# Mutating a minibinder against an acyl-CoA thioester hydrolase

The starting design was a 90-residue minibinder that laid its first three strands against strands and loops of an acyl-CoA thioester hydrolase from Alphaproteobacteria. All structures and binding outcomes here were estimated by computation, and none was measured.

Target sequence: MTAQKPRPKAEPRSAYREFYEMQTRWSDMDIYGHVNNVVYMQYCDAALNRSLIAAGALELNGSTPIGVVARNSTNYFSEISYPDNVVIGVRVEHIGNTSLLWGFGIFKDGEELTAAVSEYVHVYVNRDTRRPVPLTPELRELAERLYVSASVEEL

Starting binder: SNAYINAVRLAENDIFILLYFEDGKLVEIHIEQPNRPTIVATLSKTEELKDYSVKSSVDGDILTLEIYNDGELVVTVTVDLDEVEVLDVR

A model of the two together, with the target as the first chain:
Amino acid sequence: MTAQKPRPKAEPRSAYREFYEMQTRWSDMDIYGHVNNVVYMQYCDAALNRSLIAAGALELNGSTPIGVVARNSTNYFSEISYPDNVVIGVRVEHIGNTSLLWGFGIFKDGEELTAAVSEYVHVYVNRDTRRPVPLTPELRELAERLYVSASVEEL
Amino acid sequence: SNAYINAVRLAENDIFILLYFEDGKLVEIHIEQPNRPTIVATLSKTEELKDYSVKSSVDGDILTLEIYNDGELVVTVTVDLDEVEVLDVR
Repeated sequence: MTAQKPRPKAEPRSAYREFYEMQTRWSDMDIYGHVNNVVYMQYCDAALNRSLIAAGALELNGSTPIGVVARNSTNYFSEISYPDNVVIGVRVEHIGNTSLLWGFGIFKDGEELTAAVSEYVHVYVNRDTRRPVPLTPELRELAERLYVSASVEEL
Repeated sequence: SNAYINAVRLAENDIFILLYFEDGKLVEIHIEQPNRPTIVATLSKTEELKDYSVKSSVDGDILTLEIYNDGELVVTVTVDLDEVEVLDVR
């Protein structure tokens, strides 16, 4: 057996490259008094799209390739509740020819370790044909800036 | 057409296996390594995959993928990761 999935664990802020702050809303909570799991995906989507748009890698009314989600997963380690503030850490974990693995750290503000971690596999496609296309220069540049390497800089 | 893509990650090898479907049938498998061209294995006409699984193994530079549908092996693909080429599709 050579393709074992590593066991996920909570991660520190230093594992991520960009950070986006968000406030929880009363309506984010389920009947158990915690932010609904679906809402975590909404936070990650918002952070990702802010990063893409700022880099010119996504033009909402343009012709830039779009990312289709080929797979996602989220692991939960602790709970978030209204009125907690949330910080979303963003990184890139794999850079393919047409694909990126996006990683997200979901932090309760003021806490050192992630309350959840999420991963999205995006395949970038032509909007008309839906066929995979190479990463645009803008997207590749963003991905390289956000890439997390085993040989982390000691600055 | 009803096209979609699913992915399998081989984290230890830093490889993505992209499964390209058209109308419920697996038509292409793309193997993506960092900073390398995509290896594309084109499949002949296959059955609709409803409850599929992927098994993979890497021995040196040779990646073998086995696709099961309802527990039955339906596709085997062998690629050379270093030469960036498909060795066999059966």

Binder residues Ile5, Ala7, Phe16 and Leu18 covered a nonpolar patch formed by target Ala70, Leu101, Val121 and Val123. Binder Glu32 hydrogen-bonded to target Asn97, Thr98 and Ser99, while binder Arg9 and Glu28 formed salt bridges with target Glu119 and Arg131, respectively.

Each step mutated the baseline, meaning the best binder so far, and was compared with it.

## Step 1: Ile15Leu and Glu32Arg

Binder Ile15 grazed target His94, and binder Glu32 bonded to the target backbone from Asn97 to Ser99 and to the Thr98 and Ser99 side chains. Replacing both made predicted affinity much lower, with no reliable pose. Arginine probably could not stand in for a carboxylate that accepted hydrogen bonds, although the mutations were not tested separately.

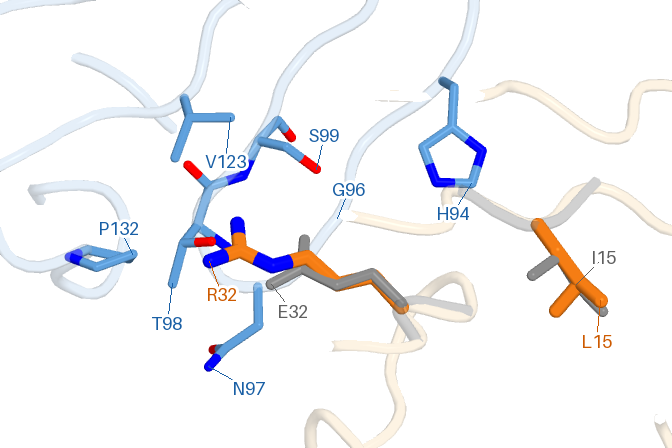
Glu32Arg and Ile15Leu overlaid on the earlier pose near target His94 and Asn97 to Ser99, with old side chains gray, new ones orange and target residues blue. Throughout, dashed lines are the polar contacts of just the one model drawn; the description keeps to bonds found in a majority of the models.

## Step 2: Tyr20Arg and Thr38Ser

Binder Tyr20 rested against target Arg131, and the binder's loop residue Thr38 hydrogen-bonded to target Asn97. Predicted affinity was higher with these mutations, and the variant became the baseline. Ser38 kept the hydrogen bond, and Arg20 still lay against target Arg131 despite their like charges. These contacts did not explain the gain.

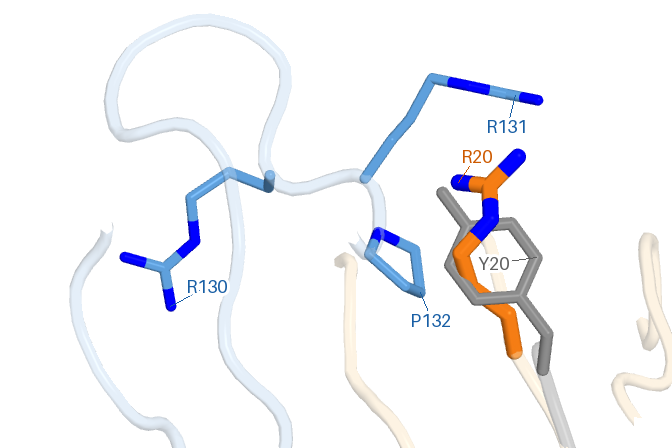
Tyr20Arg beside target Arg130, Arg131 and Pro132.

## Step 3: Ile5Asp, Asn6Leu, Phe16Thr and Glu32Leu

On the binder's first strand, Ile5 met target Val123 and Pro132, and Asn6 brushed target Ala70. Binder Phe16 covered target His94, Leu101 and Val121, while Glu32 held the target's Asn97 loop. The variant had far lower predicted affinity and could not be placed reliably. Putting a charge on the nonpolar patch and removing Glu32's hydrogen bonds were both plausible causes.

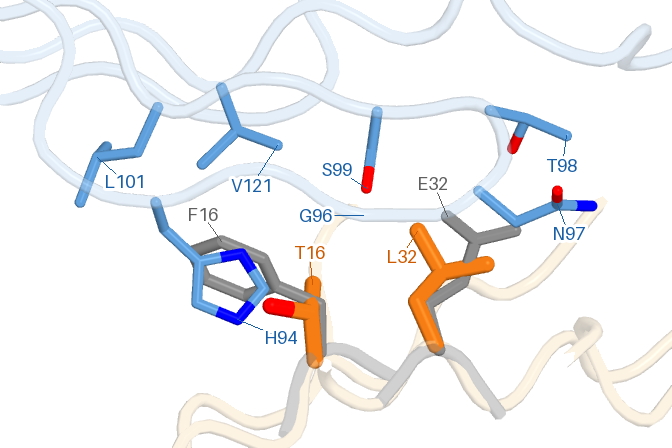
Glu32Leu and Phe16Thr overlaid on the earlier pose near target His94, Thr98 and Val121.

## Step 4: Ala7Val, Arg20Tyr, Arg36Lys and Ser38Asp

Binder Ala7 touched target Ala70 and Val121 and made backbone hydrogen bonds to target Ala70 and Arg71. Binder Arg20 adjoined target Arg131, while Arg36 grazed target Asn97 and Ser38 bonded to it. Predicted affinity came out lower. Tyr20 met target Arg131 and Pro132, Asp38 still bonded to target Asn97, and Lys36 had no lasting contact. Val7 kept the packing but lost the backbone bonds, suggesting that its branched side chain hindered close strand pairing.

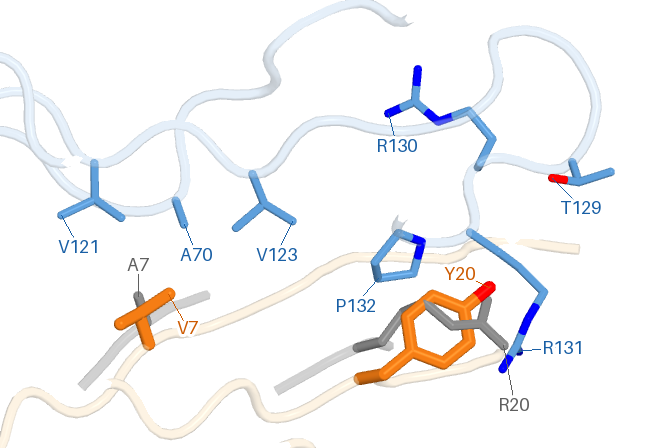
Ala7Val and Arg20Tyr with target Ala70, Val121, Arg131 and Pro132.

## Step 5: Ile5Trp, Glu28Asp, Glu32His and Pro37Tyr

Binder Ile5 sat against target Val123 and Pro132, and Glu28 paired with target Arg131. Binder Glu32 bonded to the target's Asn97 loop, which binder Pro37 only skimmed. Together the mutations gave much lower predicted affinity and no dependable pose. Tryptophan may have been too bulky, and histidine probably could not reproduce Glu32's bonds.

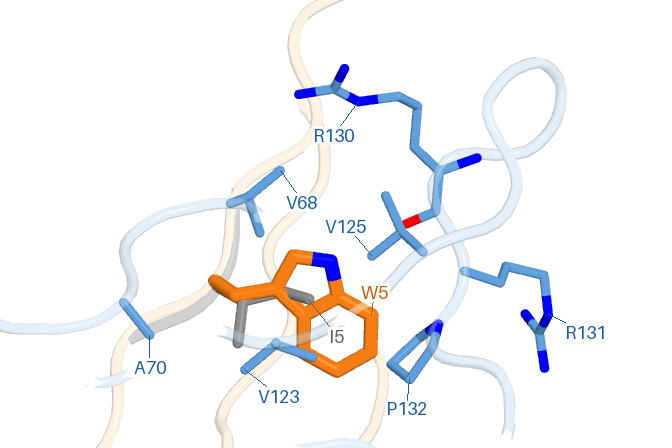
Ile5Trp overlaid on the earlier pose near target Ala70, Val123 and Pro132.

## Step 6: Glu28Arg and His30Phe

On the binder's third strand, Glu28 formed a salt bridge with target Arg131, and His30 leaned on target Pro132. Predicted affinity was far lower after the change, and the pose became uncertain. The charge reversal likely crowded positive charges around target Arg131, which already had binder Arg20 beside it.

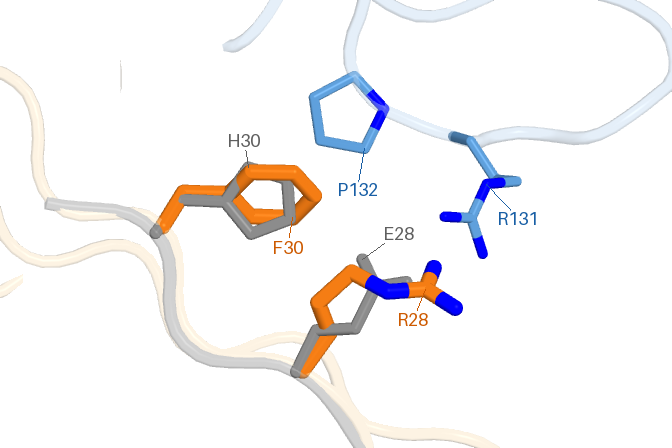
His30Phe and Glu28Arg overlaid on the earlier pose near target Arg131 and Pro132.

## Step 7: Ile5Met and Ser38Asn

Binder Ile5 contacted target Val123 and Pro132, while Ser38 bonded to target Asn97. This pair of mutations lowered predicted affinity. Met5 kept the same partners, but Asn38 switched to target Thr98. Binder Glu32 gained contact with target Gly96, Asp14 lost its backbone bond to target His94, and Arg20 stopped packing against target Arg131. Those indirect losses may have accounted for the drop.

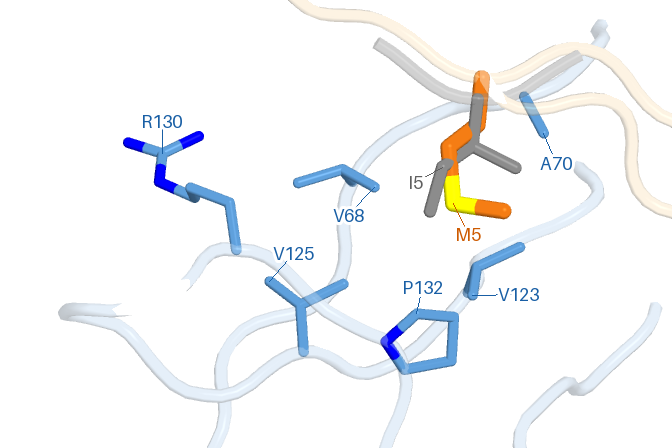
Ile5Met among target Ala70, Val123 and Pro132.

## Step 8: Asp14Glu and Arg20Pro

On the binder's second strand, Asp14 hydrogen-bonded to target His94 and Arg20 lay along target Arg131. The result was a much lower predicted affinity, without a credible pose. Proline lacks a backbone NH and probably disrupted the strand.

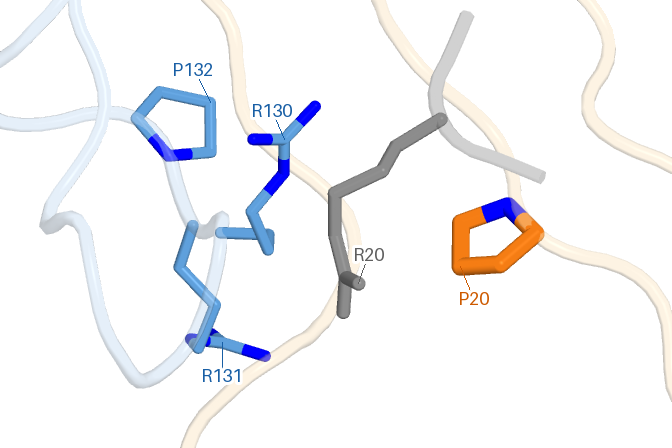
Arg20Pro overlaid on the earlier pose near target Arg130, Arg131 and Pro132.

## Step 9: Ile5Val, Asn6Phe and Val8Lys

Binder Ile5 packed against target Val123 and Pro132, whereas Asn6 and Val8 only brushed target Ala70 and Arg71, respectively. Predicted affinity was essentially unchanged, so the baseline was kept.

The binder shifted. Val5 made little contact and Lys8 none that persisted, but Phe6 took over Ala7's backbone pairing with target Ala70 and packed against target Ala70, Arg71 and Val121. Binder Tyr4 reached target Val123 and Pro132, and Asn2 bonded to the backbone of target Arg130. Gains and losses apparently balanced.

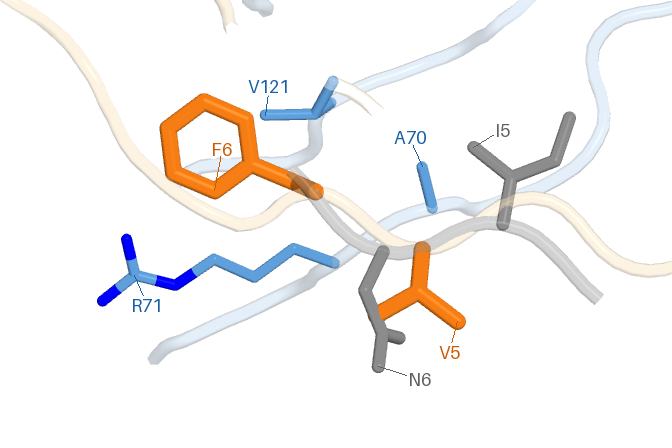
Ile5Val and Asn6Phe near target Ala70, Arg71 and Val121, with the old binder overlaid on the new pose.

## Step 10: Asn6Leu, Leu18Ser, Pro34Asn and Asn35Asp

Binder Leu18 rested on target Val123, and Pro34 on target His94. Binder Asn6 lightly touched target Ala70, as Asn35 did target Ile95 and Arg140. Far lower predicted affinity followed, and no clear pose emerged. Serine may have left the nonpolar patch poorly covered, and losing proline may have loosened the binder's loop.

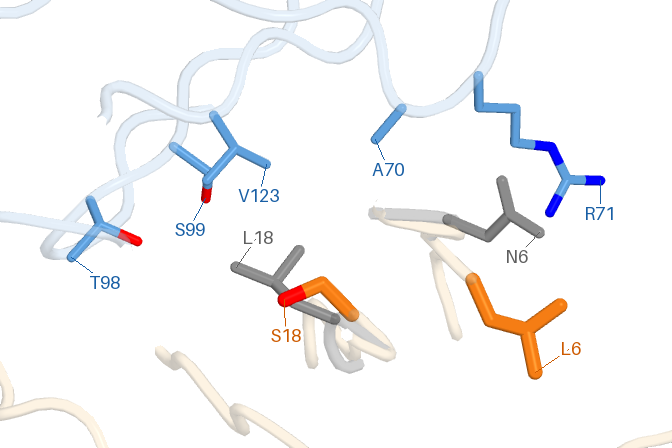
Asn6Leu and Leu18Ser overlaid on the earlier pose near target Ala70, Ser99 and Val123.

## Step 11: Phe16Ala and Glu32Ser

Binder Phe16 spanned target His94, Leu101 and Val121, and Glu32 engaged target Asn97 to Ser99. Shortening both left predicted affinity much lower and the placement unresolved. Alanine likely left a gap, while serine was probably too short to reach the target loop.

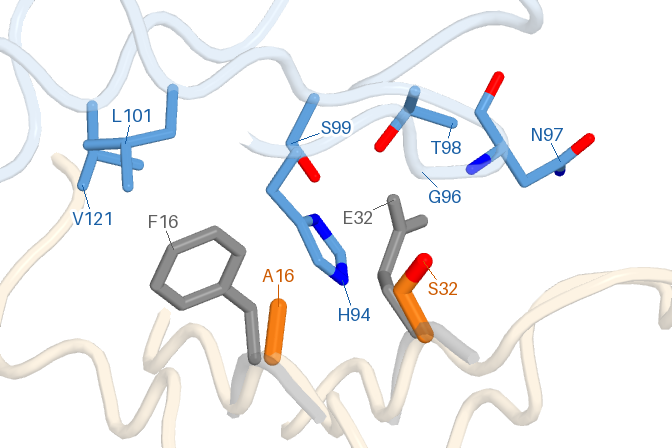
Glu32Ser and Phe16Ala overlaid on the earlier pose near target His94, Ser99 and Val121.

## Step 12: Arg20Asn and Ser38Met

Binder Arg20 contacted target Arg131, and Ser38 hydrogen-bonded to target Asn97. Predicted affinity was lower than the baseline's. Asn20 merely grazed target Pro132, and Met38 touched target Asn97 without bonding. Binder Glu22 gained a salt bridge with target Arg131, but Asp14 lost its backbone bond to target His94. The lost packing and bonds seemed to outweigh the new bridge.

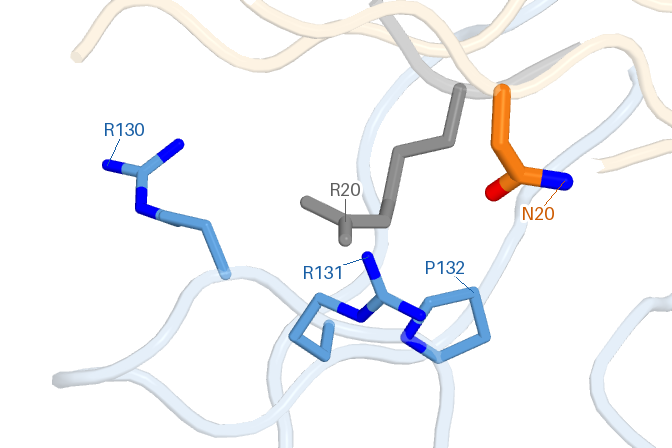
Arg20Asn beside target Arg130, Arg131 and Pro132.

## Step 13: Asn6Asp, Glu12Asp, Phe16Leu and Ser57Thr

Binder Asn6 skimmed target Ala70, and Phe16 covered target His94, Leu101 and Val121. Binder Glu12 and Ser57 had no consistent target contact. Predicted affinity was much higher, and all four mutations entered the baseline.

Asp6 formed a salt bridge with target Arg71, Leu16 packed against target Val121, and Asp12 and Thr57 stayed out of the interface. Binder Arg9 gained contact with target Leu101, although Ala7 lost its backbone pairing with target Ala70 and Asp14 its side-chain bond to target His94. The salt bridge and a better-fitting leucine were plausible contributors, but neither was isolated.

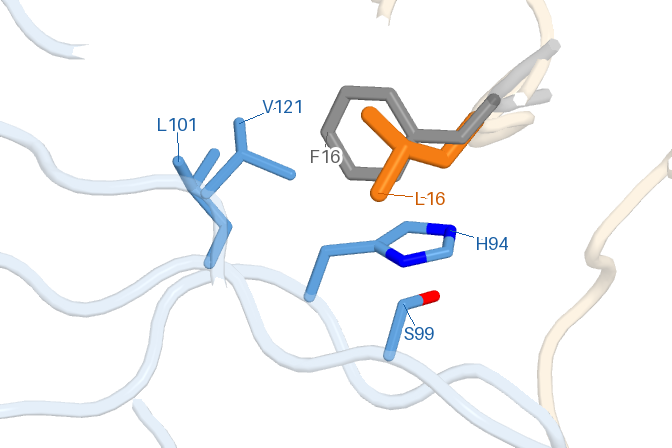
Phe16Leu with target His94, Ser99, Leu101 and Val121.

## Step 14: Arg9Glu, Glu22Lys and Glu28Lys

Binder Arg9 lay on target Leu101, while Glu22 grazed target Arg131 and Glu28 formed a salt bridge with it. Reversing these charges made predicted affinity far lower, with no trustworthy pose. The lysines probably repelled target Arg131, and Glu9 may have faced acidic target residues such as Glu93 and Glu119.

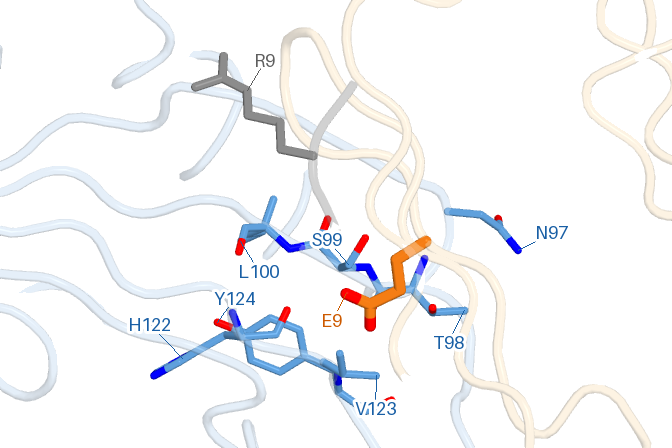
Arg9Glu overlaid on the earlier pose, with target Asn97 to Leu100 and His122 to Tyr124.

## Step 15: Ala11Lys, His30Leu and Arg36Lys

Binder His30 sat against target Pro132. In the binder's loops, Ala11 and Arg36 lightly touched target Val152 and Asn97, respectively. The variant showed higher predicted affinity and became the baseline. Lys11 formed a salt bridge with target Glu153, while Leu30 and Lys36 kept their predecessors' contacts. The added charge pair was a likely contributor, though it was not tested alone.

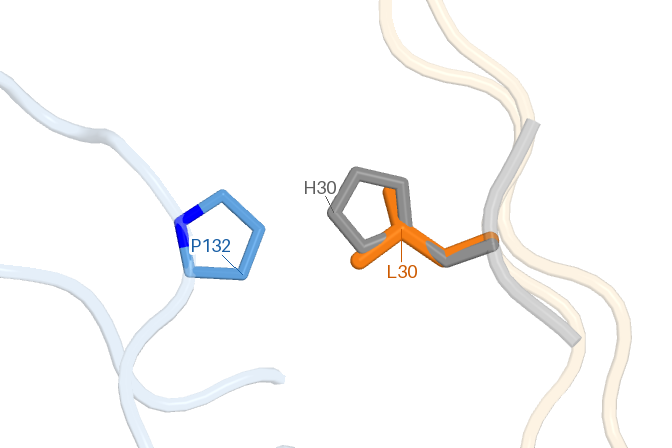
His30Leu beside target Pro132.

## Step 16: Ala7Glu and Leu16Pro

Binder Ala7 and Leu16 both met target Val121. Ala7 also made a backbone bond to target Arg71, and Leu16 touched target His94. Predicted affinity ended up much lower, and the binder had no reliable placement. Glutamate probably fitted poorly in the tight nonpolar site, and proline likely distorted the binder's second strand.

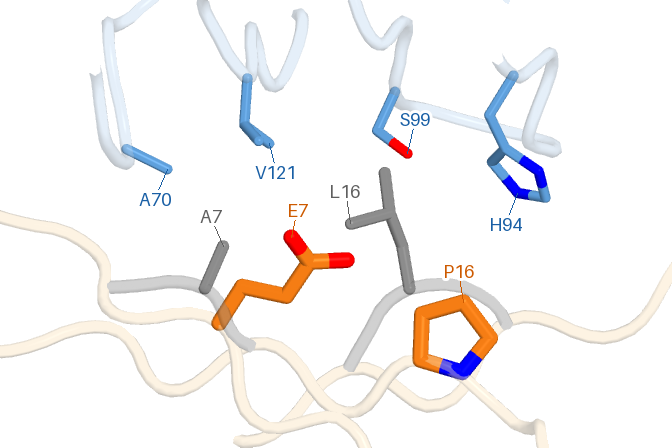
Ala7Glu and Leu16Pro overlaid on the earlier pose near target Ala70, His94 and Val121.

## Step 17: Ile15His and Glu32Thr

Binder Ile15 brushed target His94, while Glu32 nestled against target Gly96 to Thr98 and bonded to target Asn97 to Ser99. With both mutated, predicted affinity was far lower and no convincing pose remained. Threonine presumably lacked the reach and charge that suited this loop.

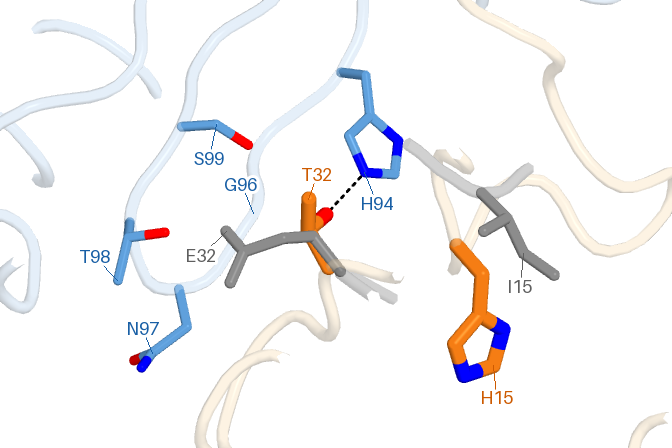
Glu32Thr and Ile15His overlaid on the earlier pose near target His94 and Gly96 to Ser99.

## The resulting design

The best design came from step 15 and had much higher predicted affinity than the start, with a confidently modelled interface. It carried Tyr20Arg and Thr38Ser from step 2; Asn6Asp, Glu12Asp, Phe16Leu and Ser57Thr from step 13; and Ala11Lys, His30Leu and Arg36Lys from step 15.

Final binder: SNAYIDAVRLKDNDILILLRFEDGKLVEILIEQPNKPSIVATLSKTEELKDYSVKSTVDGDILTLEIYNDGELVVTVTVDLDEVEVLDVR

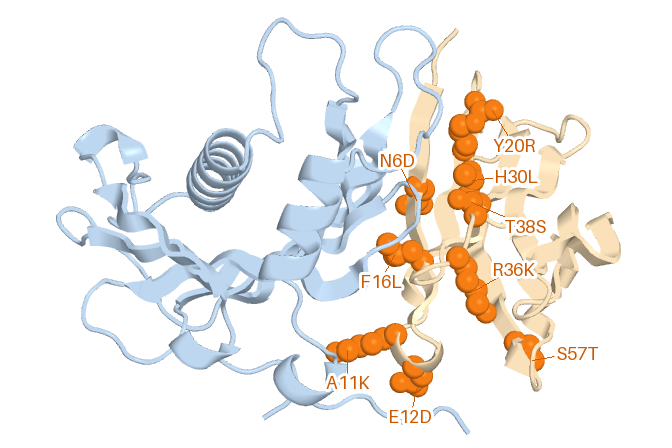
The final complex, with the target pale blue, the binder pale orange and side chains that differ from the start as orange spheres.

## What this target wants from a binder

Because mutations always came in groups, preferences at single positions were inferred. The predictions favored a nonpolar center over target Ala70, Val121, Val123 and Pro132, with a small alanine at binder position 7 and medium aliphatic side chains at 5, 16, 18 and 30. They also favored glutamate at binder position 32, bonded to target Asn97 to Ser99: every variant that replaced it had far lower predicted affinity. Nearby, binder Ser38 offered a small hydroxyl to target Asn97, and binder Asp14 and Pro34 engaged target His94.

Around the rim, the predictions mostly favored complementary charges: binder Asp6 for target Arg71, binder Arg9 for target Glu93 and Glu153, and binder Lys11 for target Glu153. Binder Arg20 beside target Arg131 was the exception. Binder Glu28 also appeared worth keeping, although its salt bridge was not among the final model's contacts.

The predictions disfavored variants that put proline in the binder's second strand, acidic residues at binder positions 5 or 7, small side chains at 16 or 18, or reversed charges at 9 and 28.